The surface this nanobody covered was mostly β-sheet, with an exposed strand edge and a helix alongside. It belonged to an HPF/RaiA family ribosome-associated protein from unclassified Betaproteobacteria.

Target: MDRETLEGRIQLELAQLQARFPQVSACRSTLDEWQEDGNSRYALRLDIRWPQHQTLVSGDAKDNPLGALRAALEAAERQLQQEPGVKRGKP

Starting nanobody: QVQLQESGGGLVQAGGSLRLSCAASGNIHRIFVMGWYRQAPGKERELVASISSSGSTNYADSVKGRFTISRDNAKNTVYLQMNSLKPEDTAVYYCAALVLERGGAKTIGEGSYDYWGQGTQVTVSS

The two are predicted to dock like this:
């Protein structure tokens, strides 16, 4: 998967997250890549803004940046679902 | 583990400038946010400025327009440029780092930061 397609996939999934949590006002992402013990490691880091709050997420995976994306989205959803006062949008 | 080393504090006259530095070492790939807190005598420790790995910044209202936080990724160092200093800025300034574990999430709030420097005194005389 080329870089442009990966970035497009990330933005699509973040938009879907914002649709599920309409109080989210912004979500920025950064993909980090480094070598660890001879393997590629990926961290997709999310900076999620919602009224008076900032939620930070790290989704990590070995060898697969889409795995990092999936892990980050799952962690973000779990964290936001547990926050008092966060409303969910209609599916 | 992460170690934080502050420098750049001191005595300055009102209206002056100082630049604080905080160098990070150790397991730096897990640092998500670095920031500066300050504590004046008899007061609670308060956020001054923070910067995330994405480059997003936050500032206390009392320092907006006067202080600038920045990061040099090659040196793993965060800077706080403090301009137009006032006697009310007198405090011990602490560097702090927020670390996320694999698959982790945190909502920023009290007690979110995992590692702290020793603090550097800033004194602004009138």
């Amino acid at each position: 998967m080329d870089r442009e397609t990966l970035e497009g996939r990330i933005q699509l999934e973040l938009a879907q997250l914002q649709a599920r949590f309409p109080q989210v006002s912004a979500c920025r992402s950064t993909l980090d890549e480094w070598q660890e013990d001879g393997n590629s490691r990926y961290a997709l880091r999310l900076d999620i803004r919602w009224p008076q709050h900032q939620t930070l997420v790290s989704g990590d995976a070995k060898d697969n940046p889409l795995g990092a994306l999936r892990a980050a989205l799952e962690a973000a959803e779990r964290q936001l679902q547990q926050e008092p006062g966060v409303k969910r949008g209609k599916p | 583990q992460v170690q934080l080393q502050e420098s750049g504090g001191g005595l300055v006259q009102a209206g002056g400038s100082l630049r604080l530095s905080c160098a990070a070492s150790g397991n730096i790939h897990r640092i998500f946010v670095m920031g500066w807190y300050r504590q004046a005598p008899g007061k609670e420790r308060e956020l001054v400025a923070s910067i995330s790995s994405s480059g997003s910044t936050n500032y206390a209202d009392s320092v907006k327009g006067r202080f600038t936080i920045s990061r040099d990724n090659a040196k793993n160092t965060v800077y706080l440029q403090m301009n137009s200093l006032k006697p009310e800025d007198t405090a011990v300034y602490y560097c702090a780092a927020l670390v996320l574990e694999r698959g982790g999430a945190k909502t920023i709030g009290e007690g979110s930061y995992d590692y702290w420097g020793q603090g550097t005194q800033v004194t602004v005389s009138s």

Residues were numbered sequentially along each chain, without an antibody numbering scheme. All the structures and changes in binding here were predicted by computation, not measured.

At the start, the binder's CDR3 paired its backbone with the target's strand at Q54, L56 and S58. In CDR1, H29 lay against the target's W34, and F32 against its R45, L56 and V57. CDR2 made hydrogen bonds to the target's R28, D47, R49 and Q54.

## Variant 1: positions 105, 107 and 108

Together, A105->V, T107->G and I108->P were expected to hurt binding badly. The binder's A105 had touched the target's V57 and Q79, T107 had hydrogen-bonded to its T55, Q79 and E83, and I108 had paired with its Q54 backbone. The variant could not be placed reliably. Glycine's lack of a hydroxyl may have mattered, but no swap was isolated.

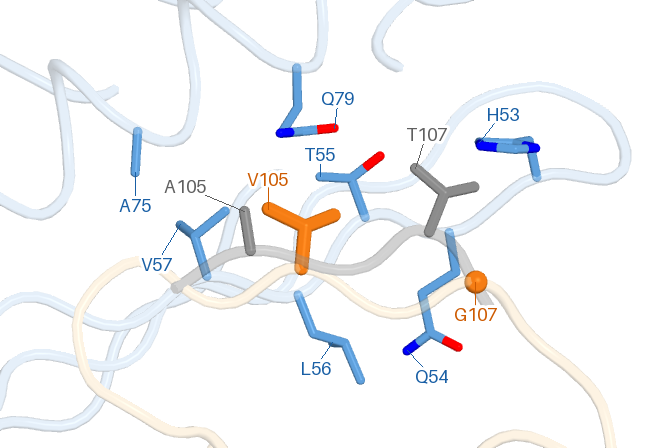
A105->V and T107->G near the target's T55, V57 and Q79, with old side chains gray, new ones orange and target residues blue. These views use one predicted model apiece and draw its polar contacts as dashes; the discussion ignores those that don't recur across predictions.

## Variant 2: larger side chains in CDR3

With G103->Y, A105->R and I108->W, the nanobody was far less likely to bind, by the model. G103 and I108 had paired with the target's backbone at S58 and Q54. No dependable pose emerged, perhaps because so much bulk crowded a loop lying close to the strand.

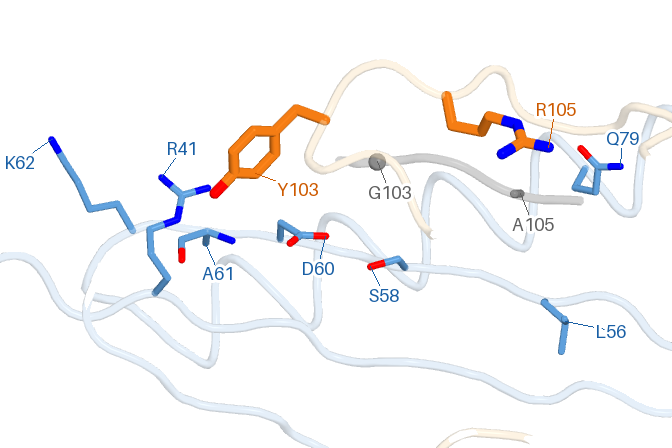
G103->Y and A105->R, overlaid on the earlier pose, near the target's S58, D60 and Q79.

## Variant 3: positions 103, 107 and 108

G103->E, T107->I and I108->V were predicted to diminish binding. Isoleucine could not supply T107's side-chain hydrogen bonds to the target, and glutamate restricted a flexible glycine position. Either could have contributed, though the new contacts were uncertain.

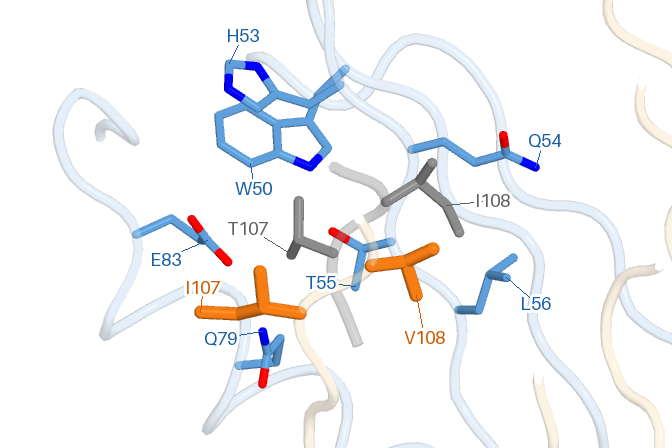
T107->I and I108->V, overlaid on the earlier pose, near the target's Q54, T55 and E83.

## Variant 4: across the three loops

R30->K, S52->M and R102->E left predicted binding about the same. The binder's R102 had formed a salt bridge with the target's E36 while sitting near its R41. Glutamate reversed this, pairing with R41 but lying near E36 and D60, so this mixed patch seemed to offer either charge both attraction and repulsion.

K30 only grazed the target's R45, as arginine had. M52 rested against the target's D47, while the binder's S56 lost its bond to that aspartate. The starting design stayed in place.

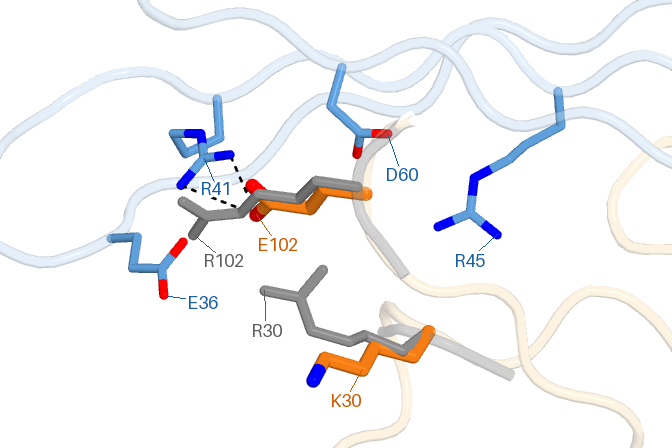
R102->E and R30->K among the target's E36, R41, R45 and D60.

## Variant 5: tryptophans and a glutamine

The variant carrying F32->W, L98->W and K106->Q was expected to be a much weaker binder. F32 had sat against the target's R45, L56 and V57, L98 had brushed its L56, and K106 had paired with that leucine's backbone. Tryptophans may have overfilled this area, but the model settled on no clear arrangement.

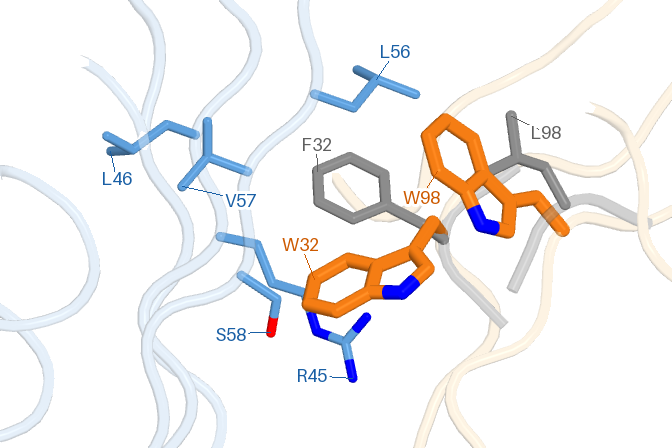
F32->W and L98->W, overlaid on the earlier pose, near the target's R45, L56 and V57.

## Variant 6: position 106

On its own, K106->N was expected to reduce affinity. Lysine had bonded to the target's L56 through its backbone, which asparagine could in principle also do. The pose became uncertain, and the contacts did not explain why.

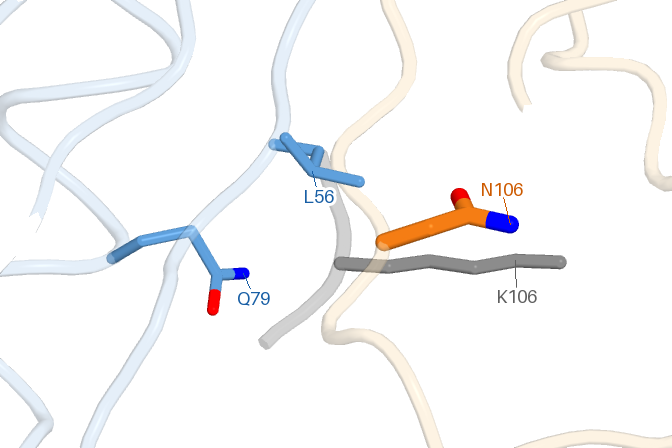
K106->N beside the target's L56 and Q79.

## Variant 7: positions 29 and 100

H29->I with L100->K made the nanobody less likely to bind, by the model. H29 had lain against the target's W34, and L100 across its L56, V57 and S58. Putting a charge on that largely nonpolar patch was a plausible cost, as was losing the histidine ring, but no trustworthy pose was available to check either.

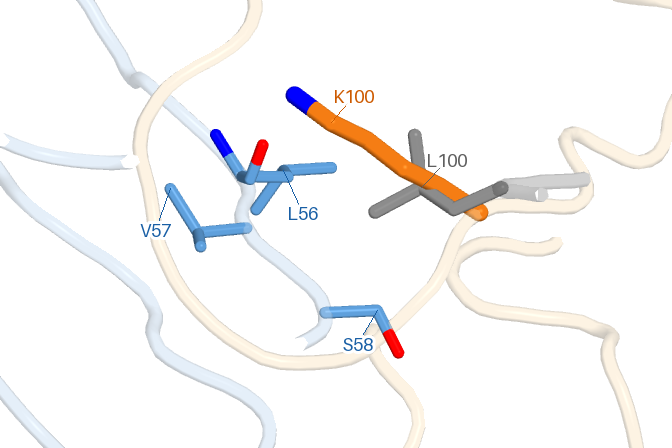
L100->K, overlaid on the earlier pose, beside the target's L56, V57 and S58.

## Variant 8: positions 105, 106 and 108

A105->V, K106->N and I108->P were predicted to boost binding. The strand pairing shifted by a residue: V105 took over the backbone bond to the target's L56, and T107 paired with its Q54. N106 now hydrogen-bonded to the target's T55 and Q79, bridging strand and helix. P108, which lacks a backbone NH, gave up its pairing but still touched Q54 and L56.

Elsewhere, the binder's L100 gained a backbone bond to the target's S58, R30 formed a salt bridge with its D60, and R102 lost its earlier contacts. Each swap had appeared in a variant predicted to bind less well, so the benefit seemed to depend on the combination. This became the best design so far.

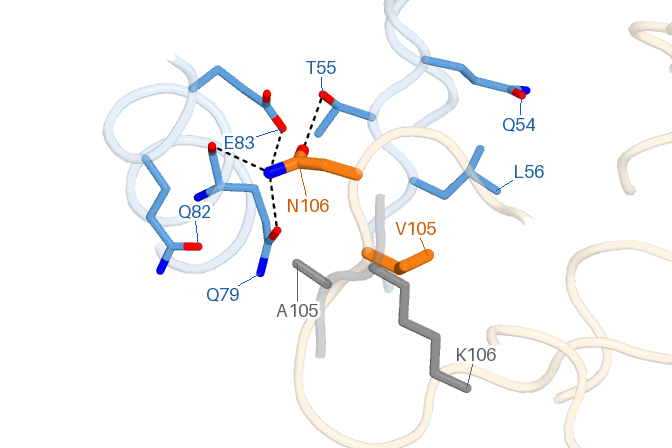
K106->N and A105->V near the target's T55, L56 and Q79, with the old binder overlaid on the new pose.

## Variant 9: a pair of tyrosines

S54->Y and T107->Y were expected to reduce affinity sharply. The binder's S54 had touched the target's R28, while T107 had bonded to its H53 and the backbone of Q54. Either ring might have been hard to fit, and the unresolved pose left the cause open.

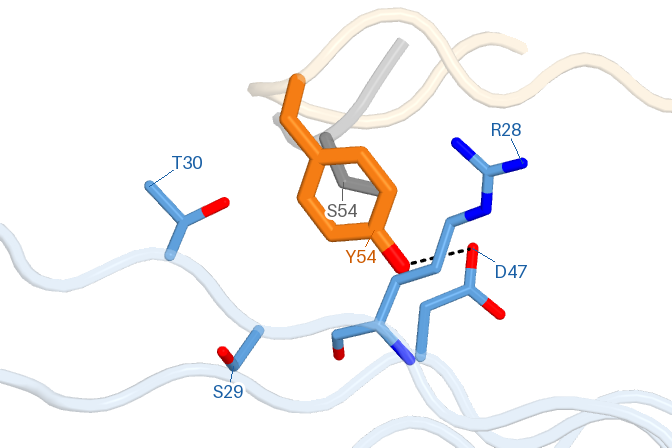
S54->Y near the target's R28, S29, T30 and D47.

## Variant 10: threonines in CDR2

S52->T and S53->T were expected to help. T52 kept serine's hydrogen bond to the target's D47 and added close contact with it. T53 bonded to the target's T30, which serine had only skimmed. Threonine keeps the hydroxyl and adds a methyl, which may have made a snugger fit.

The binder's S56 and E101 also gained bonds to the target's R49 and S58, respectively, although R30 lost its salt bridge to D60. Both swaps were carried forward.

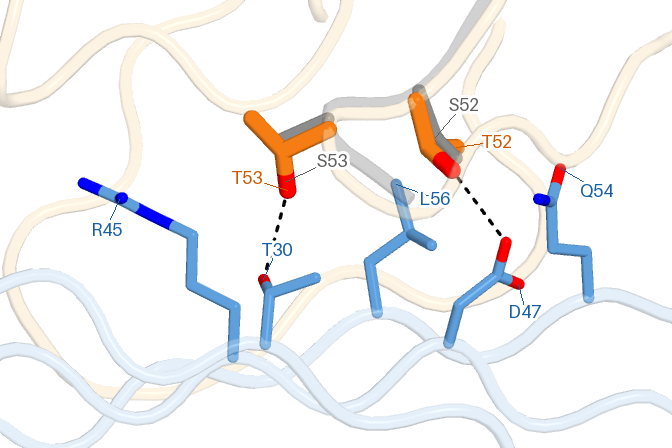
S52->T and S53->T near the target's T30, R45 and D47.

## Variant 11: positions 56, 103 and 108

A large drop in predicted binding followed S56->K, G103->V and P108->A. The binder's S56 had bonded to the target's D47 and R49, G103 had paired with its S58, and P108 had rested on its L56. Lysine near R49, or a branched residue replacing glycine, could have been disruptive, but the placement was too uncertain to tell.

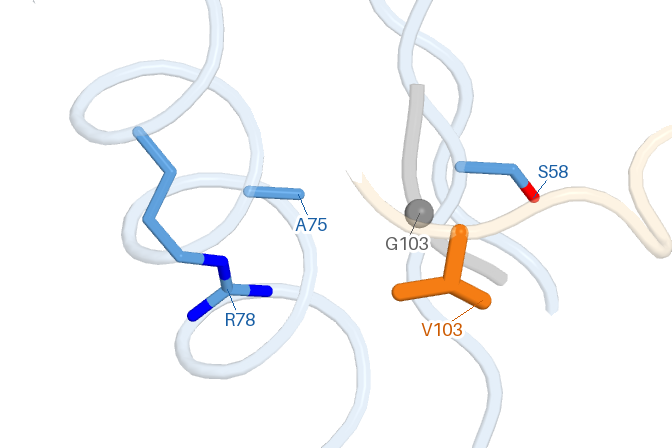
G103->V, overlaid on the earlier pose, near the target's S58, A75 and R78.

## Variant 12: positions 32 and 101

F32->Y with E101->G gave what was expected to be a weaker binder. Tyrosine kept phenylalanine's contacts, reached the target's S58 and hydrogen-bonded to its L46 backbone. G101 retained the backbone bond to S58. However, the pose shifted: the binder's H29 lost the target's W34 and R45, and T53 lost its T30. The added contacts apparently did not make up for that movement.

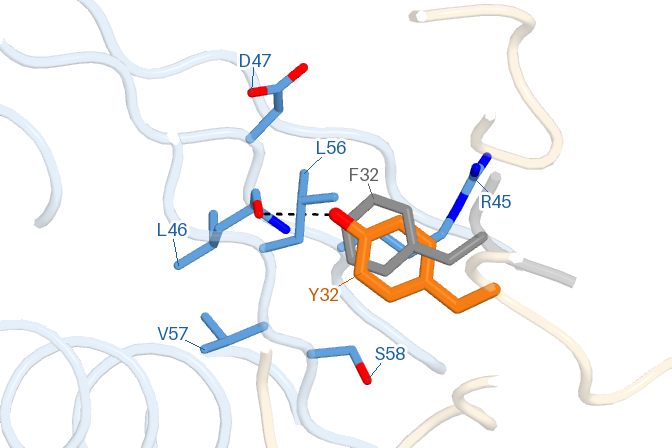
F32->Y among the target's R45, L46, L56 and V57.

## Variant 13: position 102

The single swap R102->I was predicted to diminish binding greatly. In the best design so far, this arginine formed a salt bridge with the target's D60, near its R41. The isoleucine variant had no reliable pose. Since glutamate had been tolerated in variant 4, albeit in an earlier design, the position may have needed a polar side chain more than a particular charge.

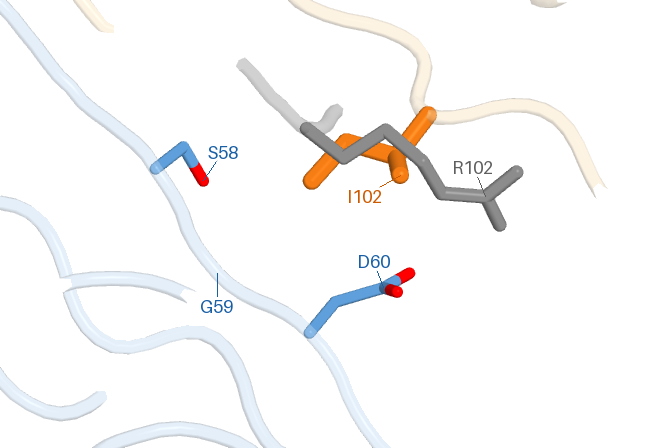
R102->I, overlaid on the earlier pose, near the target's S58, G59 and D60.

## Variant 14: positions 100 and 103

By the model, L100->T and G103->K left the nanobody much less likely to bind. Both positions had made backbone bonds to the target's S58, and leucine had also covered its L56 and V57. Threonine offered less nonpolar surface and lysine less backbone freedom than the residues they replaced, but without a firm pose these remained guesses.

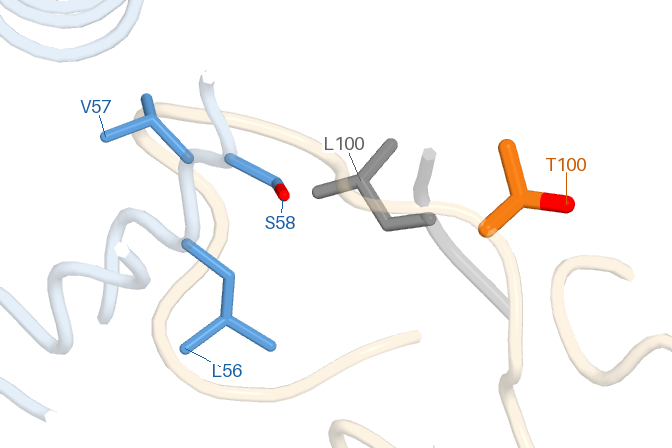
L100->T, overlaid on the earlier pose, beside the target's L56, V57 and S58.

## Variant 15: position 100

L100->G alone was expected to hurt severely. Leucine had spanned the target's L56, V57 and S58, whereas glycine scarcely reached S58. The binder's E101 also lost its bond to S58, and R30 replaced R102 as partner to the target's D60. Leucine thus seemed both to cover the strand and to hold the neighboring loop in position.

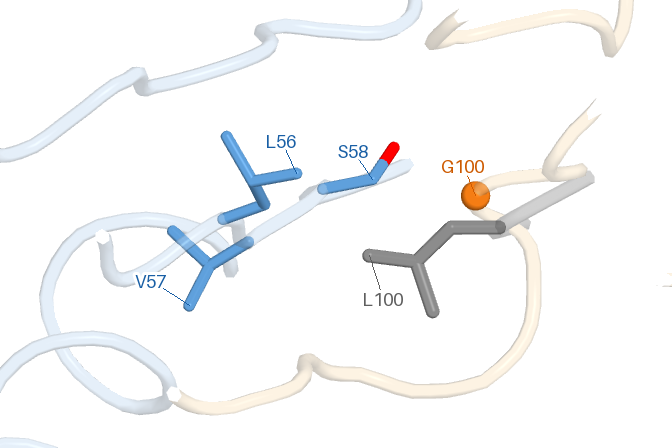
L100->G beside the target's L56, V57 and S58.

## Variant 16: positions 53, 105 and 106

T53->S, V105->A and N106->K, all returns to starting residues, were expected to reduce affinity substantially. S53 lost the hydrogen bond to the target's T30. The backbone bond to its L56 passed from position 105 back to K106, and asparagine's bonds to its T55, Q79 and E83 disappeared. The binder's L100 and E101 lost their bonds to S58 as well. This suggested that the shifted pairing mattered, though the CDR2 swap may have shared the cost.

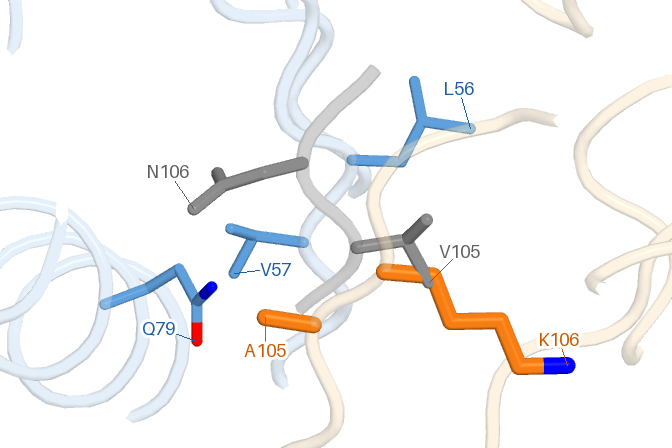
N106->K and V105->A near the target's L56, V57 and Q79, with the old binder overlaid on the new pose.

## Variant 17: position 54

S54->I was expected to enhance affinity. Serine had contacted just the target's R28, whereas isoleucine spread across its R28, S29, T30, R45, L46 and D47. Even polar residues present nonpolar carbon surface, and covering it probably outweighed the loss of hydrogen bonds, including those from the binder's T53 to T30 and S56 to R49. This became the best design so far.

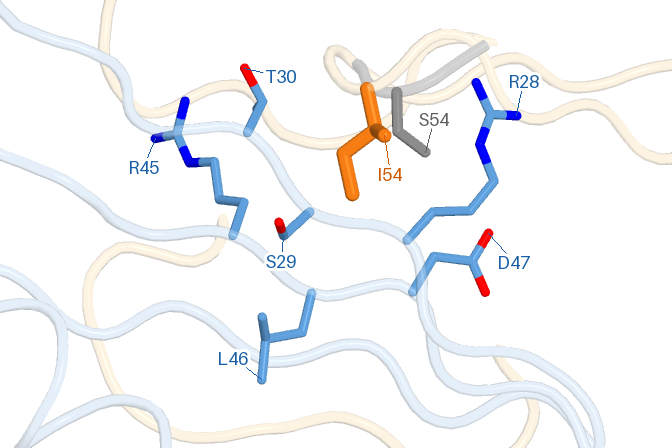
S54->I among the target's R28, T30, R45 and D47.

## Variant 18: position 58

With N58->F, the nanobody was expected to be a far weaker binder. Its asparagine had hydrogen-bonded to the target's R49 and Q54, which a phenyl ring cannot do. The model found no convincing pose, suggesting that this spot needed a polar partner or lacked room for a ring.

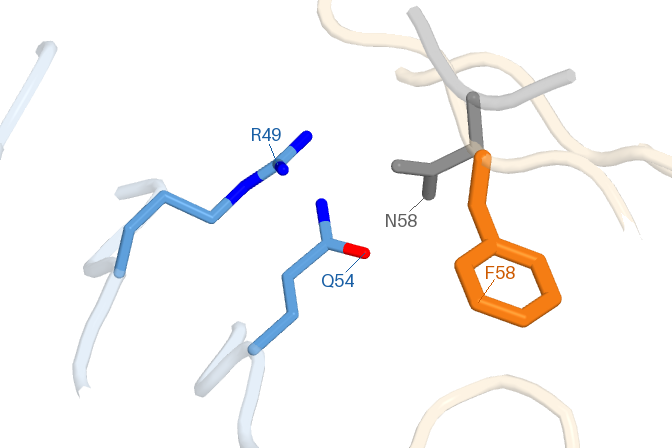
N58->F beside the target's R49 and Q54.

## What the predictions favored

The best design overall was variant 17, carrying S52->T, S53->T, S54->I, A105->V, K106->N and I108->P. It was predicted to bind far better than the start, with a confidently modelled interface.

Final nanobody: QVQLQESGGGLVQAGGSLRLSCAASGNIHRIFVMGWYRQAPGKERELVASITTIGSTNYADSVKGRFTISRDNAKNTVYLQMNSLKPEDTAVYYCAALVLERGGVNTPGEGSYDYWGQGTQVTVSS

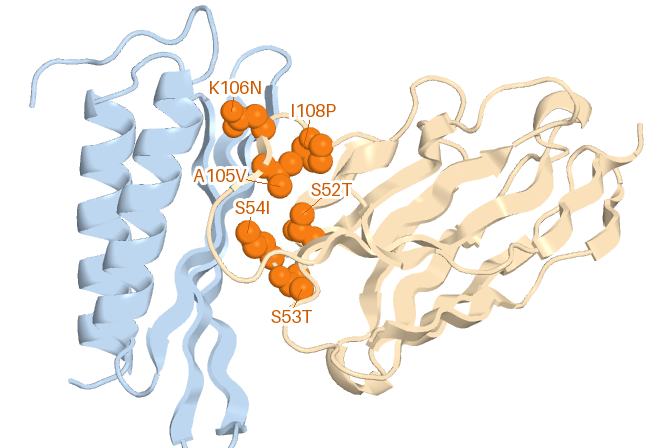
The final complex, with the target pale blue, the binder pale orange and side chains that differ from the start as orange spheres.

Above all, the predictions favored a CDR3 paired with the target's strand, with G103, V105 and T107 facing its S58, L56 and Q54. That arrangement came with valine, asparagine and proline together at binder positions 105, 106 and 108, the asparagine reaching the helix at Q79. Position 100 favored a substantial nonpolar side chain, and position 102 a charged one over isoleucine.

In CDR2, the model preferred isoleucine at 54 to cover the sheet, threonines at 52 and 53 as a pair, and hydrogen-bonding residues at 56 and 58 for the target's D47, R49 and Q54. In CDR1, H29 and F32 held the contacts with the target's W34 and R45.

The predictions argued most directly against stripping L100, making position 102 or 58 hydrophobic, and introducing N106 alone. Replacing G103 or adding large aromatic residues also went with weaker predicted binding, though always alongside other swaps.